# Antibody changes against a DUF2442 domain

A helical phenylalanine, next to a glutamate, stands out at this site on the DUF2442 domain-containing protein from Phaeodactylibacter sp. The binder is an antibody Fv, numbered sequentially along each chain.

Target sequence: MGIPLFLKIASIESIEGYTVRLKFNNGEVRAVDFQQFFSRERKYERTLLEDFEKFSQMEVVNGTLTWLCLGITIKDDQGREGFYAFNIDPRKLYDFGAPGEEVG

Starting Fv: VH: QVQLVQSGAEVKKPGASVKVSCKASGYTFTDASMSWVRQAPGQGLEWMGVILPNGERRYAQKLQGRVTMTTDTSTSTAYMELRSLRSDDTAVYYCARWPGNKNRVWGQGTTVTVSS VL: DIQMTQSPSSLSASVGDRVTITCRASEDIKLTLSWYQQKPGKAPKLLIYAASYLHTGVPSRFSGSGSGTDFTLTISSLQPEDFATYYCQQSYRGYTFGQGTKLEIK

This is the structural model for those sequences.
């Protein structure tokens, strides 16, 4: 299967502690160890490393790995607020992850 | 396709315990949290508790001390035990998997009737 | 535990009506809000996740909005199959539900 123009996460295959197996829209599975991928110097990544309940609430939203419980509120120039959830570029997860067997 | 199959209906007397099973198929048991939800006749949905992928548990405050949720990963089965049953524990009990859009699946429900 | 309060508790409406149901969380839950539809004798069916995203196969007449503590489910033109009970559910901490909104034929 060729690499699609926009790499997307299709599904979360498993969560084993901070190691997550992700299936991408090209059919490949990658295992990501978030204890290695995240940095405690970055606020949201530290929060997730310190709170497994929040970490385990990851979801696939629009092909990205997203934590709906974390993010920023930005006001536009008319005072309207929008909430932007913390998410991770699928390409970064794919490139960092180790090849893994499909889980099921 | 993901499926959750629950154990059959139970009739219990007040003071007894009930243990409902929920067998998962079609996916890895550790890929999402498993929640238990109940619904009394004519009433709304009541969240009972959750087992996180790492085995940690969180129970609803109203059920602390009466409920135990466990898993057996070798059989891909989750269990919910409710002790010291009362008549207002009569309900349909569901297991469900959250989060993740692929994993928002409910079991078929298990009717538990508690009558004196 | 986070309390979820729906309004109204019940609603009578006619086919073709626009219906709005609200849900308020007792604390800021960000976007961790889902909407479910339930018909008698059946398990709940997911309609909306992440406050505003339609689940696969859900008709476009359903929409959701909000973040933080205030959320809304809207049905733009009510159909006969939409008469059901609707629940909001938070997943910020635990997975508590609103008390439900029963949508009935006027």
């Amino acid at each position: 299967m060729g690499i699609p123009l926009f790499l997307k996460i299709a599904s979360i295959e498993s969560i084993e502690g901070y190691t997550v197996r992700l299936k991408f829209n090209n059919g490949e599975v990658r295992a990501v160890d978030f204890q290695q991928f995240f940095s405690r110097e970055r606020k949201y990544e530290r929060t997730l490393l310190e709170d497994f309940e929040k970490f385990s609430q990851m979801e696939v939203v629009n092909g990205t790995l997203t934590w709906l419980c974390l993010g920023i509120t930005i006001k536009d120039d008319q005072g309207r607020e929008g909430f932007y959830a913390f998410n991770i570029d699928p390409r970064k997860l794919y490139d960092f992850g180790a090849p893994g067997e499909e889980v099921g | 396709q993901v499926q959750l199959v629950q154990s059959g209906a139970e009739v219990k007397k007040p003071g007894a315990s009930v243990k409902v099973s929920c067998k998962a198929s079609g996916y890895t048991f550790t890929d999402a949290s498993m929640s238990w939800v109940r619904q009394a006749p004519g009433q709304g949905l009541e969240w009972m508790g959750v087992i996180l992928p790492n085995g940690e548990r969180r129970y609803a405050q109203k059920l602390q001390g009466r409920v135990t949720m466990t898993t057996d990963t070798s059989t891909s089965t989750a269990y919910m035990e409710l002790r010291s049953l009362r008549s207002d524990d009569t309900a349909v009990y569901y297991c469900a998997r959250w989060p993740g859009n692929k994993n928002r699946v409910w079991g078929q429900g298990t009717t538990v009737t508690v009558s004196s | 535990d986070i309390q979820m309060t729906q309004s109204p508790s019940s609603l009578s409406a006619s086919v073709g009506d626009r219906v709005t149901i609200t849900c308020r969380a007792s604390e800021d839950i960000k976007l961790t809000l889902s909407w479910y539809q339930q018909k008698p004798g059946k398990a709940p069916k997911l309609l909306i996740y992440a406050a505003s995203y339609l689940h696969t196969g859900v008709p476009s007449r359903f929409s959701g909005s909000g973040s933080g503590t205030d959320f809304t489910l809207t049905i733009s033109s009510l159909q006969p199959e939409d008469f059901a009970t609707y629940y909001c559910q938070q997943s910020y901490r635990g997975y508590t539900f609103g008390q439900g909104t029963k949508l009935e034929i006027k």

At the start, heavy CDR-H2 lies against target F52 and E53, CDR-H3 reaches target E13, Q57 and E59, and the light chain covers target L68, C69 and F83. Each candidate is compared with the parent, the best design so far. All structures and binding effects here are computed and still need testing by experiment.

1. Predicted binding with light S91T holds. This CDR-L3 position hydrogen-bonds to target Q57 through its backbone, which threonine does as well as serine. Heavy P99 loses its packing on target Q57 at no evident cost. The parent stays.

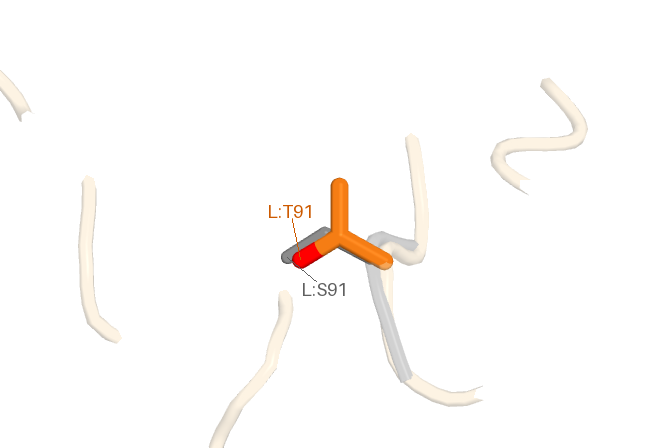
Light S91T, with no target residue near enough to draw; close-ups show the old side chain gray, the new one orange and target residues blue. The close-ups each come from a single predicted structure, whose polar contacts are dashed; only those that persist from model to model count as bonds in the text.

2. Predicted consequence of heavy N54Y + light S91D: greatly weakened binding. The complex has no reliable pose. In the parent, heavy N54 in CDR-H2 rests on target F52, and light S91 bonds to target Q57. Either the bulky ring or the new charge could be responsible.

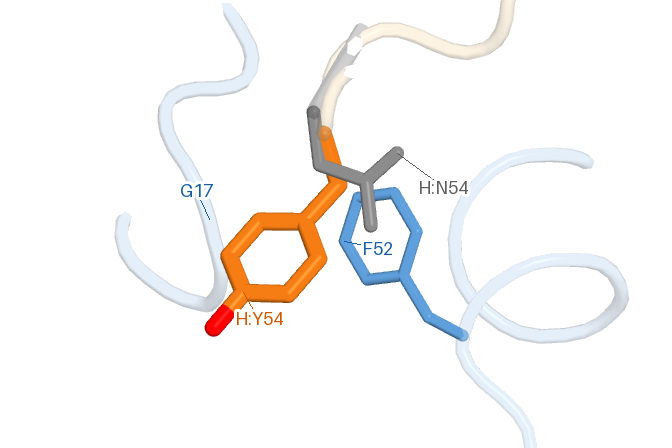
Heavy N54Y with target G17 and F52.

3. The predicted effect of heavy S33F + light Y92E on binding is neutral. Heavy position 33 in CDR-H1 grazes target S56 as serine and finds no lasting contact as phenylalanine. Light position 92 in CDR-L3 trades packing on target C69 and a backbone bond to Q57 for a salt bridge with target K54, while heavy P99 leaves target Q57. Gains and losses may cancel, and the parent stays.

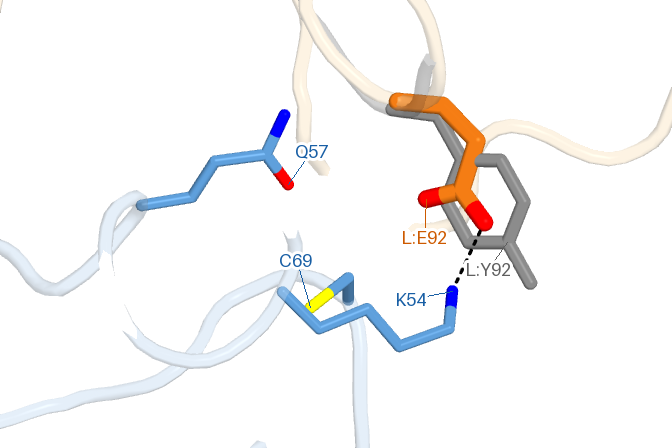
Light Y92E with target K54, Q57 and C69.

4. Modelled binding with heavy N103K + light T32I worsens sharply, leaving no dependable pose. The parent's heavy N103 in CDR-H3 has no stable target contact, whereas light T32 in CDR-L1 packs against target L68 and C69. Isoleucine may crowd that patch, but the lysine's part cannot be separated.

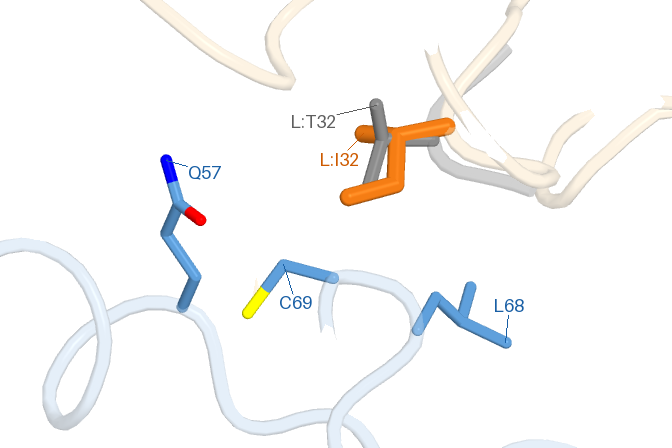
Light T32I with target Q57, L68 and C69.

5. Expected consequence of heavy R58K: preserved binding. In CDR-H2, lysine keeps both the packing and the salt bridge that arginine makes with target E53. Either long, positive side chain appears to serve, and the parent is retained.

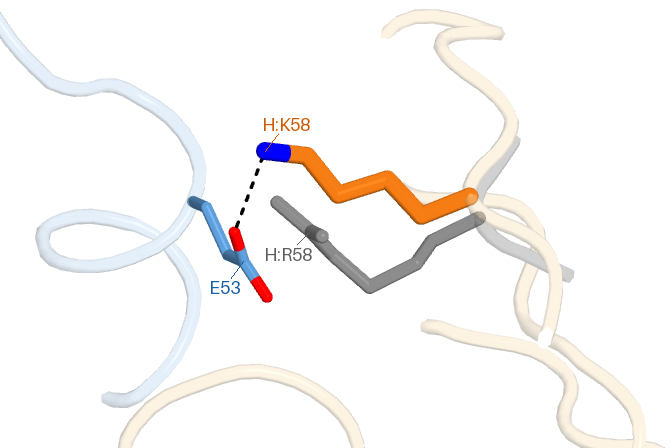
Heavy R58K with target E53.

6. The computed effect of heavy L52V on binding is positive. Leucine in CDR-H2 packs on target F52 and E53, while the shorter valine keeps only F52, a natural partner for an aliphatic group. The lost contact does not explain the gain. This candidate becomes the parent.

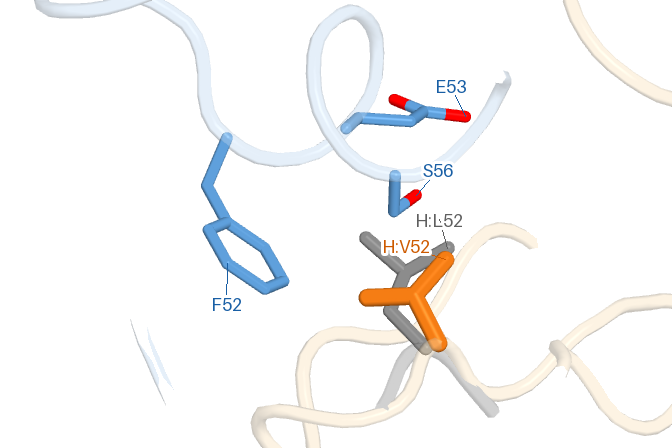
Heavy L52V with target F52, E53 and S56.

7. Predicted binding with heavy R104D worsens greatly, and no pose is trustworthy. The change removes a CDR-H3 salt bridge to target E59 and puts a like charge in its place. That plausibly costs binding in this parent, which has valine at heavy position 52.

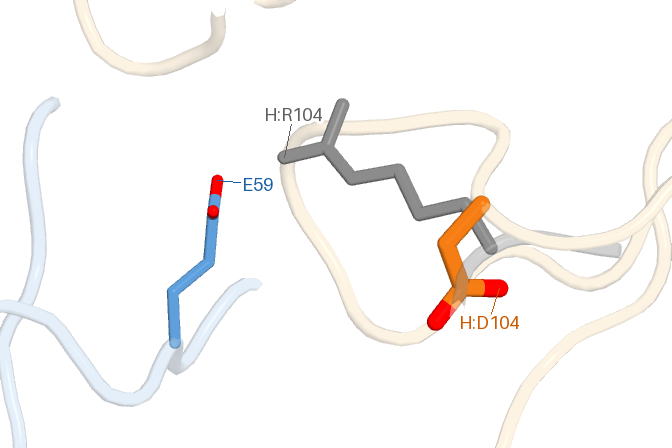
Heavy R104D laid onto the parent's pose, with target E59.

8. Modelled consequence of heavy V52S + heavy G100S: much weaker binding. The Fv finds no convincing placement. Serine removes the hydrophobic group lying on target F52, and the second serine adds a side chain where CDR-H3 skims target I12, M58 and E59. Lost packing and crowding are both possible causes.

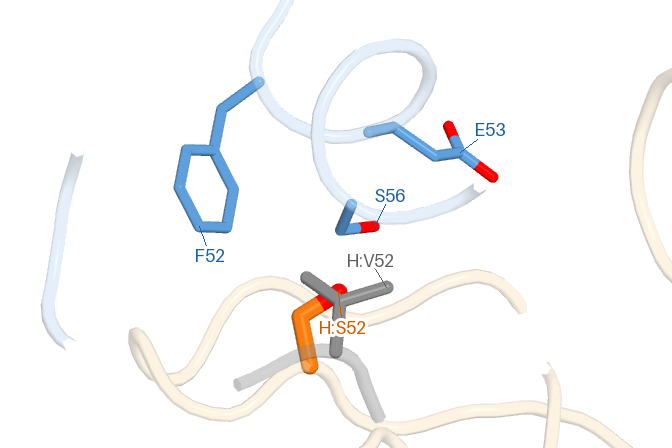
Heavy V52S laid onto the parent's pose, with target F52, E53 and S56.

9. The expected effect of light K30A on binding is negative. Alanine in CDR-L1 still touches target C69 and F83, as lysine does, so the contact partners alone give no explanation. Lysine's long chain may cover them better, or its charge may suit this acidic target.

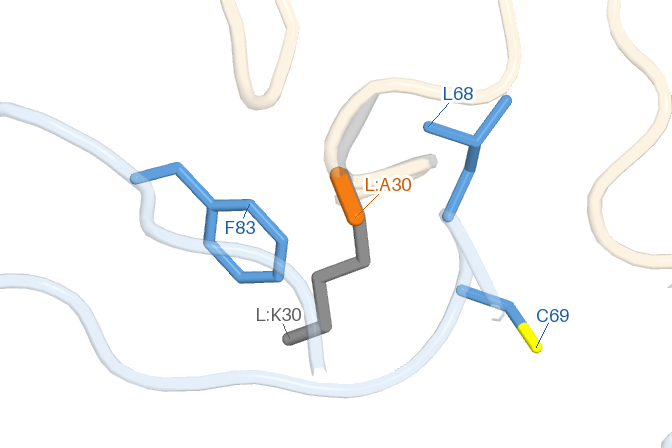
Light K30A with target L68, C69 and F83.

10. Computed binding with heavy R58G + light Y92F worsens steeply, with no reliable pose. Glycine removes the side chain paired with target E53, and phenylalanine drops the hydroxyl from the ring on target C69. The glycine is the more drastic change, though neither is tested alone.

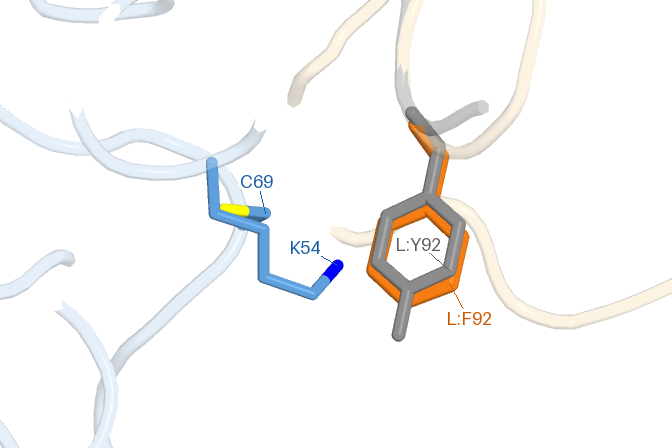
Light Y92F with target K54 and C69.

11. Predicted consequence of heavy V52L + heavy R104D: strengthened binding. Leucine again reaches both target F52 and E53. Heavy D104 makes no lasting target contact, but heavy K102 takes over the salt bridge to target E59, and heavy N101 gains a backbone hydrogen bond to E59 and packing on target L68.

This differs from candidate 7 only at heavy position 52, so the aspartate's effect depends on its background. Leucine may steady the complex enough for CDR-H3 to form new contacts. The new parent is the starting sequence with heavy R104D alone.

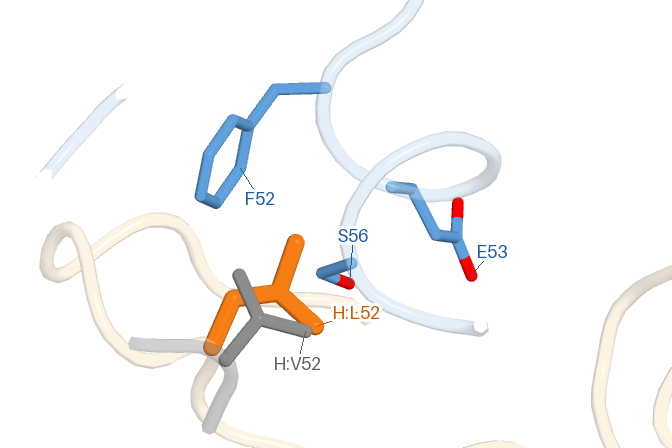
Heavy V52L with target F52, E53 and S56.

12. The modelled effect of heavy G100D + light S91N on binding is strongly negative, and the pose is unresolved. The parent's heavy G100 skims target S56 through E59, where an aspartate could meet both crowding and repulsion. Asparagine also enlarges the light residue whose backbone bonds to target Q57, so the cause is open.

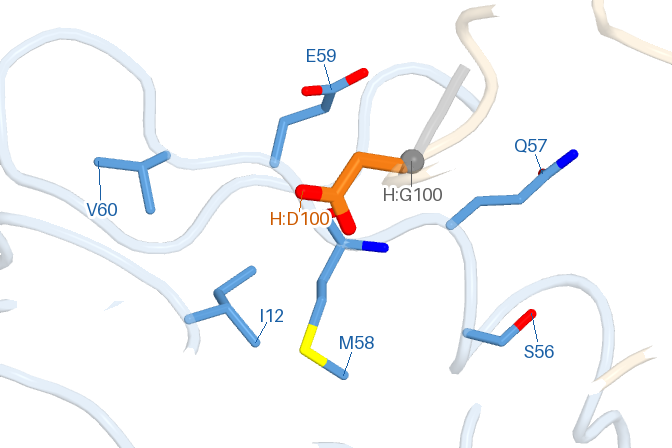
Heavy G100D laid onto the parent's pose, with target I12 and S56 through V60.

13. Expected binding with heavy P99H + light T32A worsens markedly. The Fv adopts a different pose. Heavy position 99 goes from brushing target E59 to no stable contact, and light position 32 keeps target L68 but loses C69. Removing proline may loosen CDR-H3, and alanine may underfill its patch.

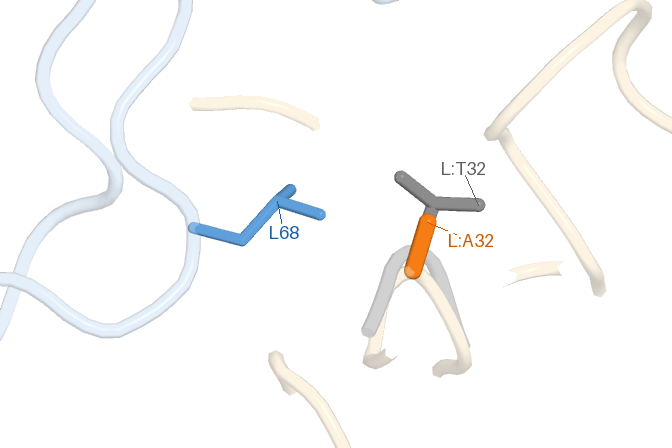
Light T32A with target L68, the parent laid onto the new pose.

14. Computed consequence of light Y53F + light S91T: greatly weakened binding. Phenylalanine in CDR-L2 still packs on target V61 but lacks the hydroxyl that bonds to target N62. Threonine keeps the backbone bond to target Q57, while heavy K102 loses its bridge to target E59. Light S91T is neutral in candidate 1, which points toward the hydroxyl, although the parent differs.

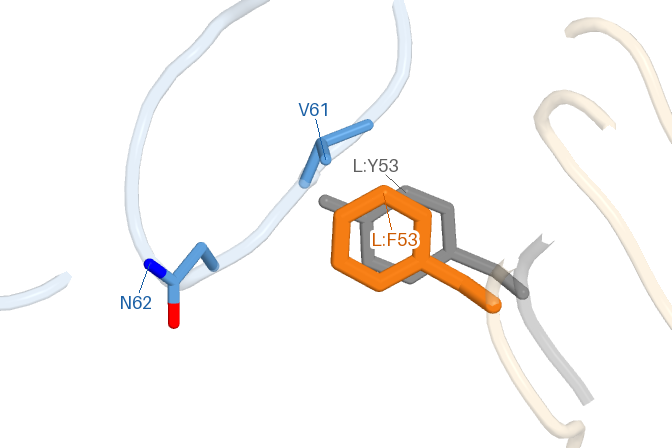
Light Y53F with target V61 and N62.

15. The predicted effect of heavy D31S + heavy R58K on binding is positive. In CDR-H1, aspartate only grazes target E13, S14 and I15, whereas serine packs on E13, perhaps because repulsion is relieved. Lysine keeps packing on target E53 without the salt bridge, and heavy N101 gains packing and a hydrogen bond at target Q57. Heavy R58K is neutral in an earlier parent, so serine is the likelier contributor, though it is not isolated. Both changes carry forward.

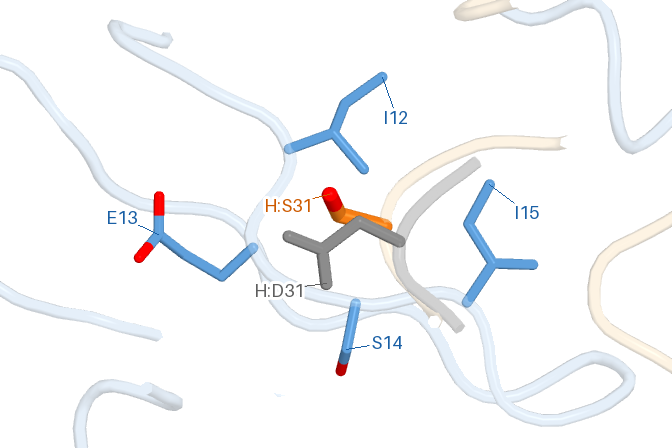
Heavy D31S with target I12, E13, S14 and I15.

16. Modelled binding with heavy P53L + light L31I worsens. Heavy position 53 in CDR-H2 still packs on target I15. Light position 31 in CDR-L1 still packs on target L68 and F83 but loses its backbone-to-backbone bond with L68, possibly through isoleucine's branching near the main chain. Heavy N101 also gives up packing and a hydrogen bond at target Q57. New bonds from heavy N101 to target E59 and from the heavy G100 backbone to target Q57 apparently do not compensate.

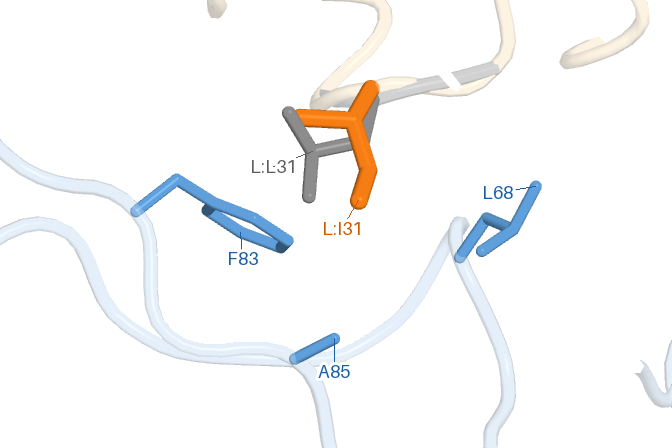
Light L31I with target L68, F83 and A85.

17. Expected consequence of heavy E56Y + light T32I: much weaker binding. Heavy position 56 in CDR-H2 grazes target F52 and E53 as glutamate, and only E53 as tyrosine. Isoleucine keeps threonine's packing on target L68 and C69. Elsewhere, heavy K58 leaves target E53, and heavy N101 loses L68 packing and a Q57 bond while gaining one to target E59. The added bulk may displace neighboring loops.

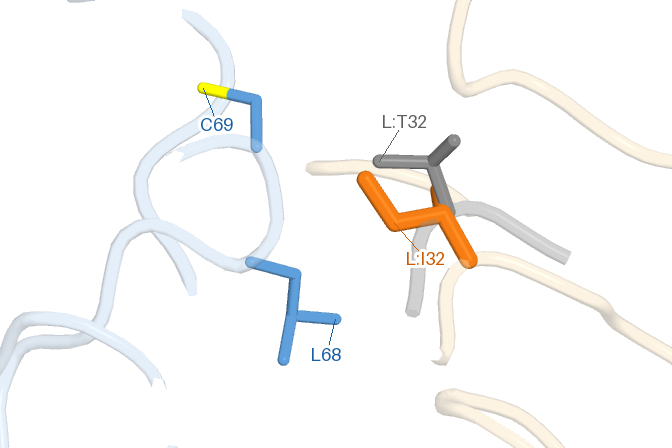
Light T32I with target L68 and C69.

18. The computed effect of heavy E56F + light Y95D on binding is strongly negative. Neither new residue holds a target contact. The parent's light Y95 in CDR-L3 hydrogen-bonds to target E53 and Q57, whereas aspartate is shorter and may be repelled by E53. Heavy N101 also loses packing on target Q57 and gains a bond to E59. The phenylalanine's share is unknown, and the parent stays.

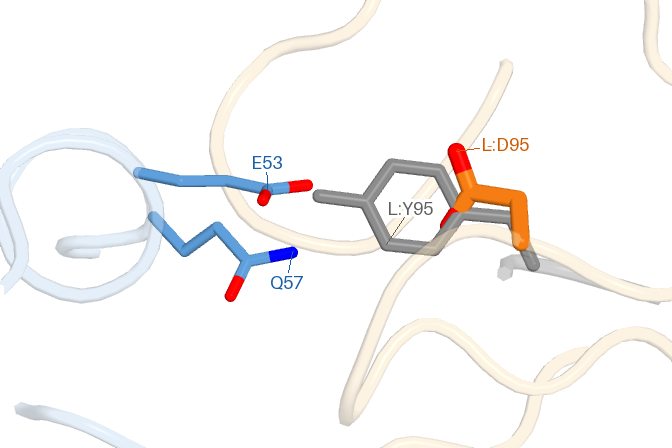
Light Y95D with target E53 and Q57.

The best design is candidate 15, carrying heavy D31S + R58K + R104D. It is predicted to bind far better than the start, with a confidently modelled interface.

Final Fv: VH: QVQLVQSGAEVKKPGASVKVSCKASGYTFTSASMSWVRQAPGQGLEWMGVILPNGERKYAQKLQGRVTMTTDTSTSTAYMELRSLRSDDTAVYYCARWPGNKNDVWGQGTTVTVSS VL: DIQMTQSPSSLSASVGDRVTITCRASEDIKLTLSWYQQKPGKAPKLLIYAASYLHTGVPSRFSGSGSGTDFTLTISSLQPEDFATYYCQQSYRGYTFGQGTKLEIK

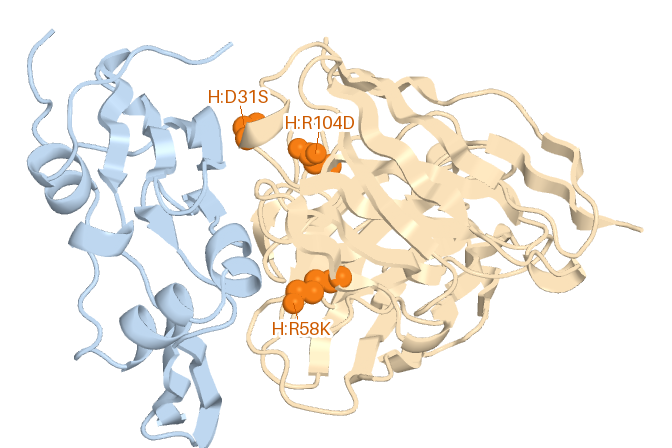
The final complex, with the target pale blue, the binder pale orange and the changed side chains as orange spheres.

## What the predictions favor

On the heavy side, the predictions favor an aliphatic residue on target F52, with heavy L52 preferred alongside D104. Target E53 suits a long arginine or lysine at heavy 58, and target E13 a small, uncharged neighbor such as heavy S31. Heavy T30 and P53 hold target I15 by a backbone bond and packing, and heavy T28 reaches target V103. In CDR-H3, polar N101 engages target Q57 and positive K102 pairs with target E59.

On the light side, the predictions favor long K30, hydrophobic L31 and compact T32 over target L68, C69 and F83, with the backbone bond to L68 intact. Tyrosines at light 53 and 95 supply hydrogen bonds to target N62, and to E53 and Q57, respectively.

They disfavor shortening light K30. On weaker evidence from paired changes, they also disfavor side chains at heavy G100, aromatics at heavy 54 or 56, resizing light T32, replacing heavy P53 or P99, and removing the tyrosine hydroxyls that bond to the target. A charge reversal is best judged in context, since heavy R104D is favored with leucine at heavy 52 and strongly disfavored with valine.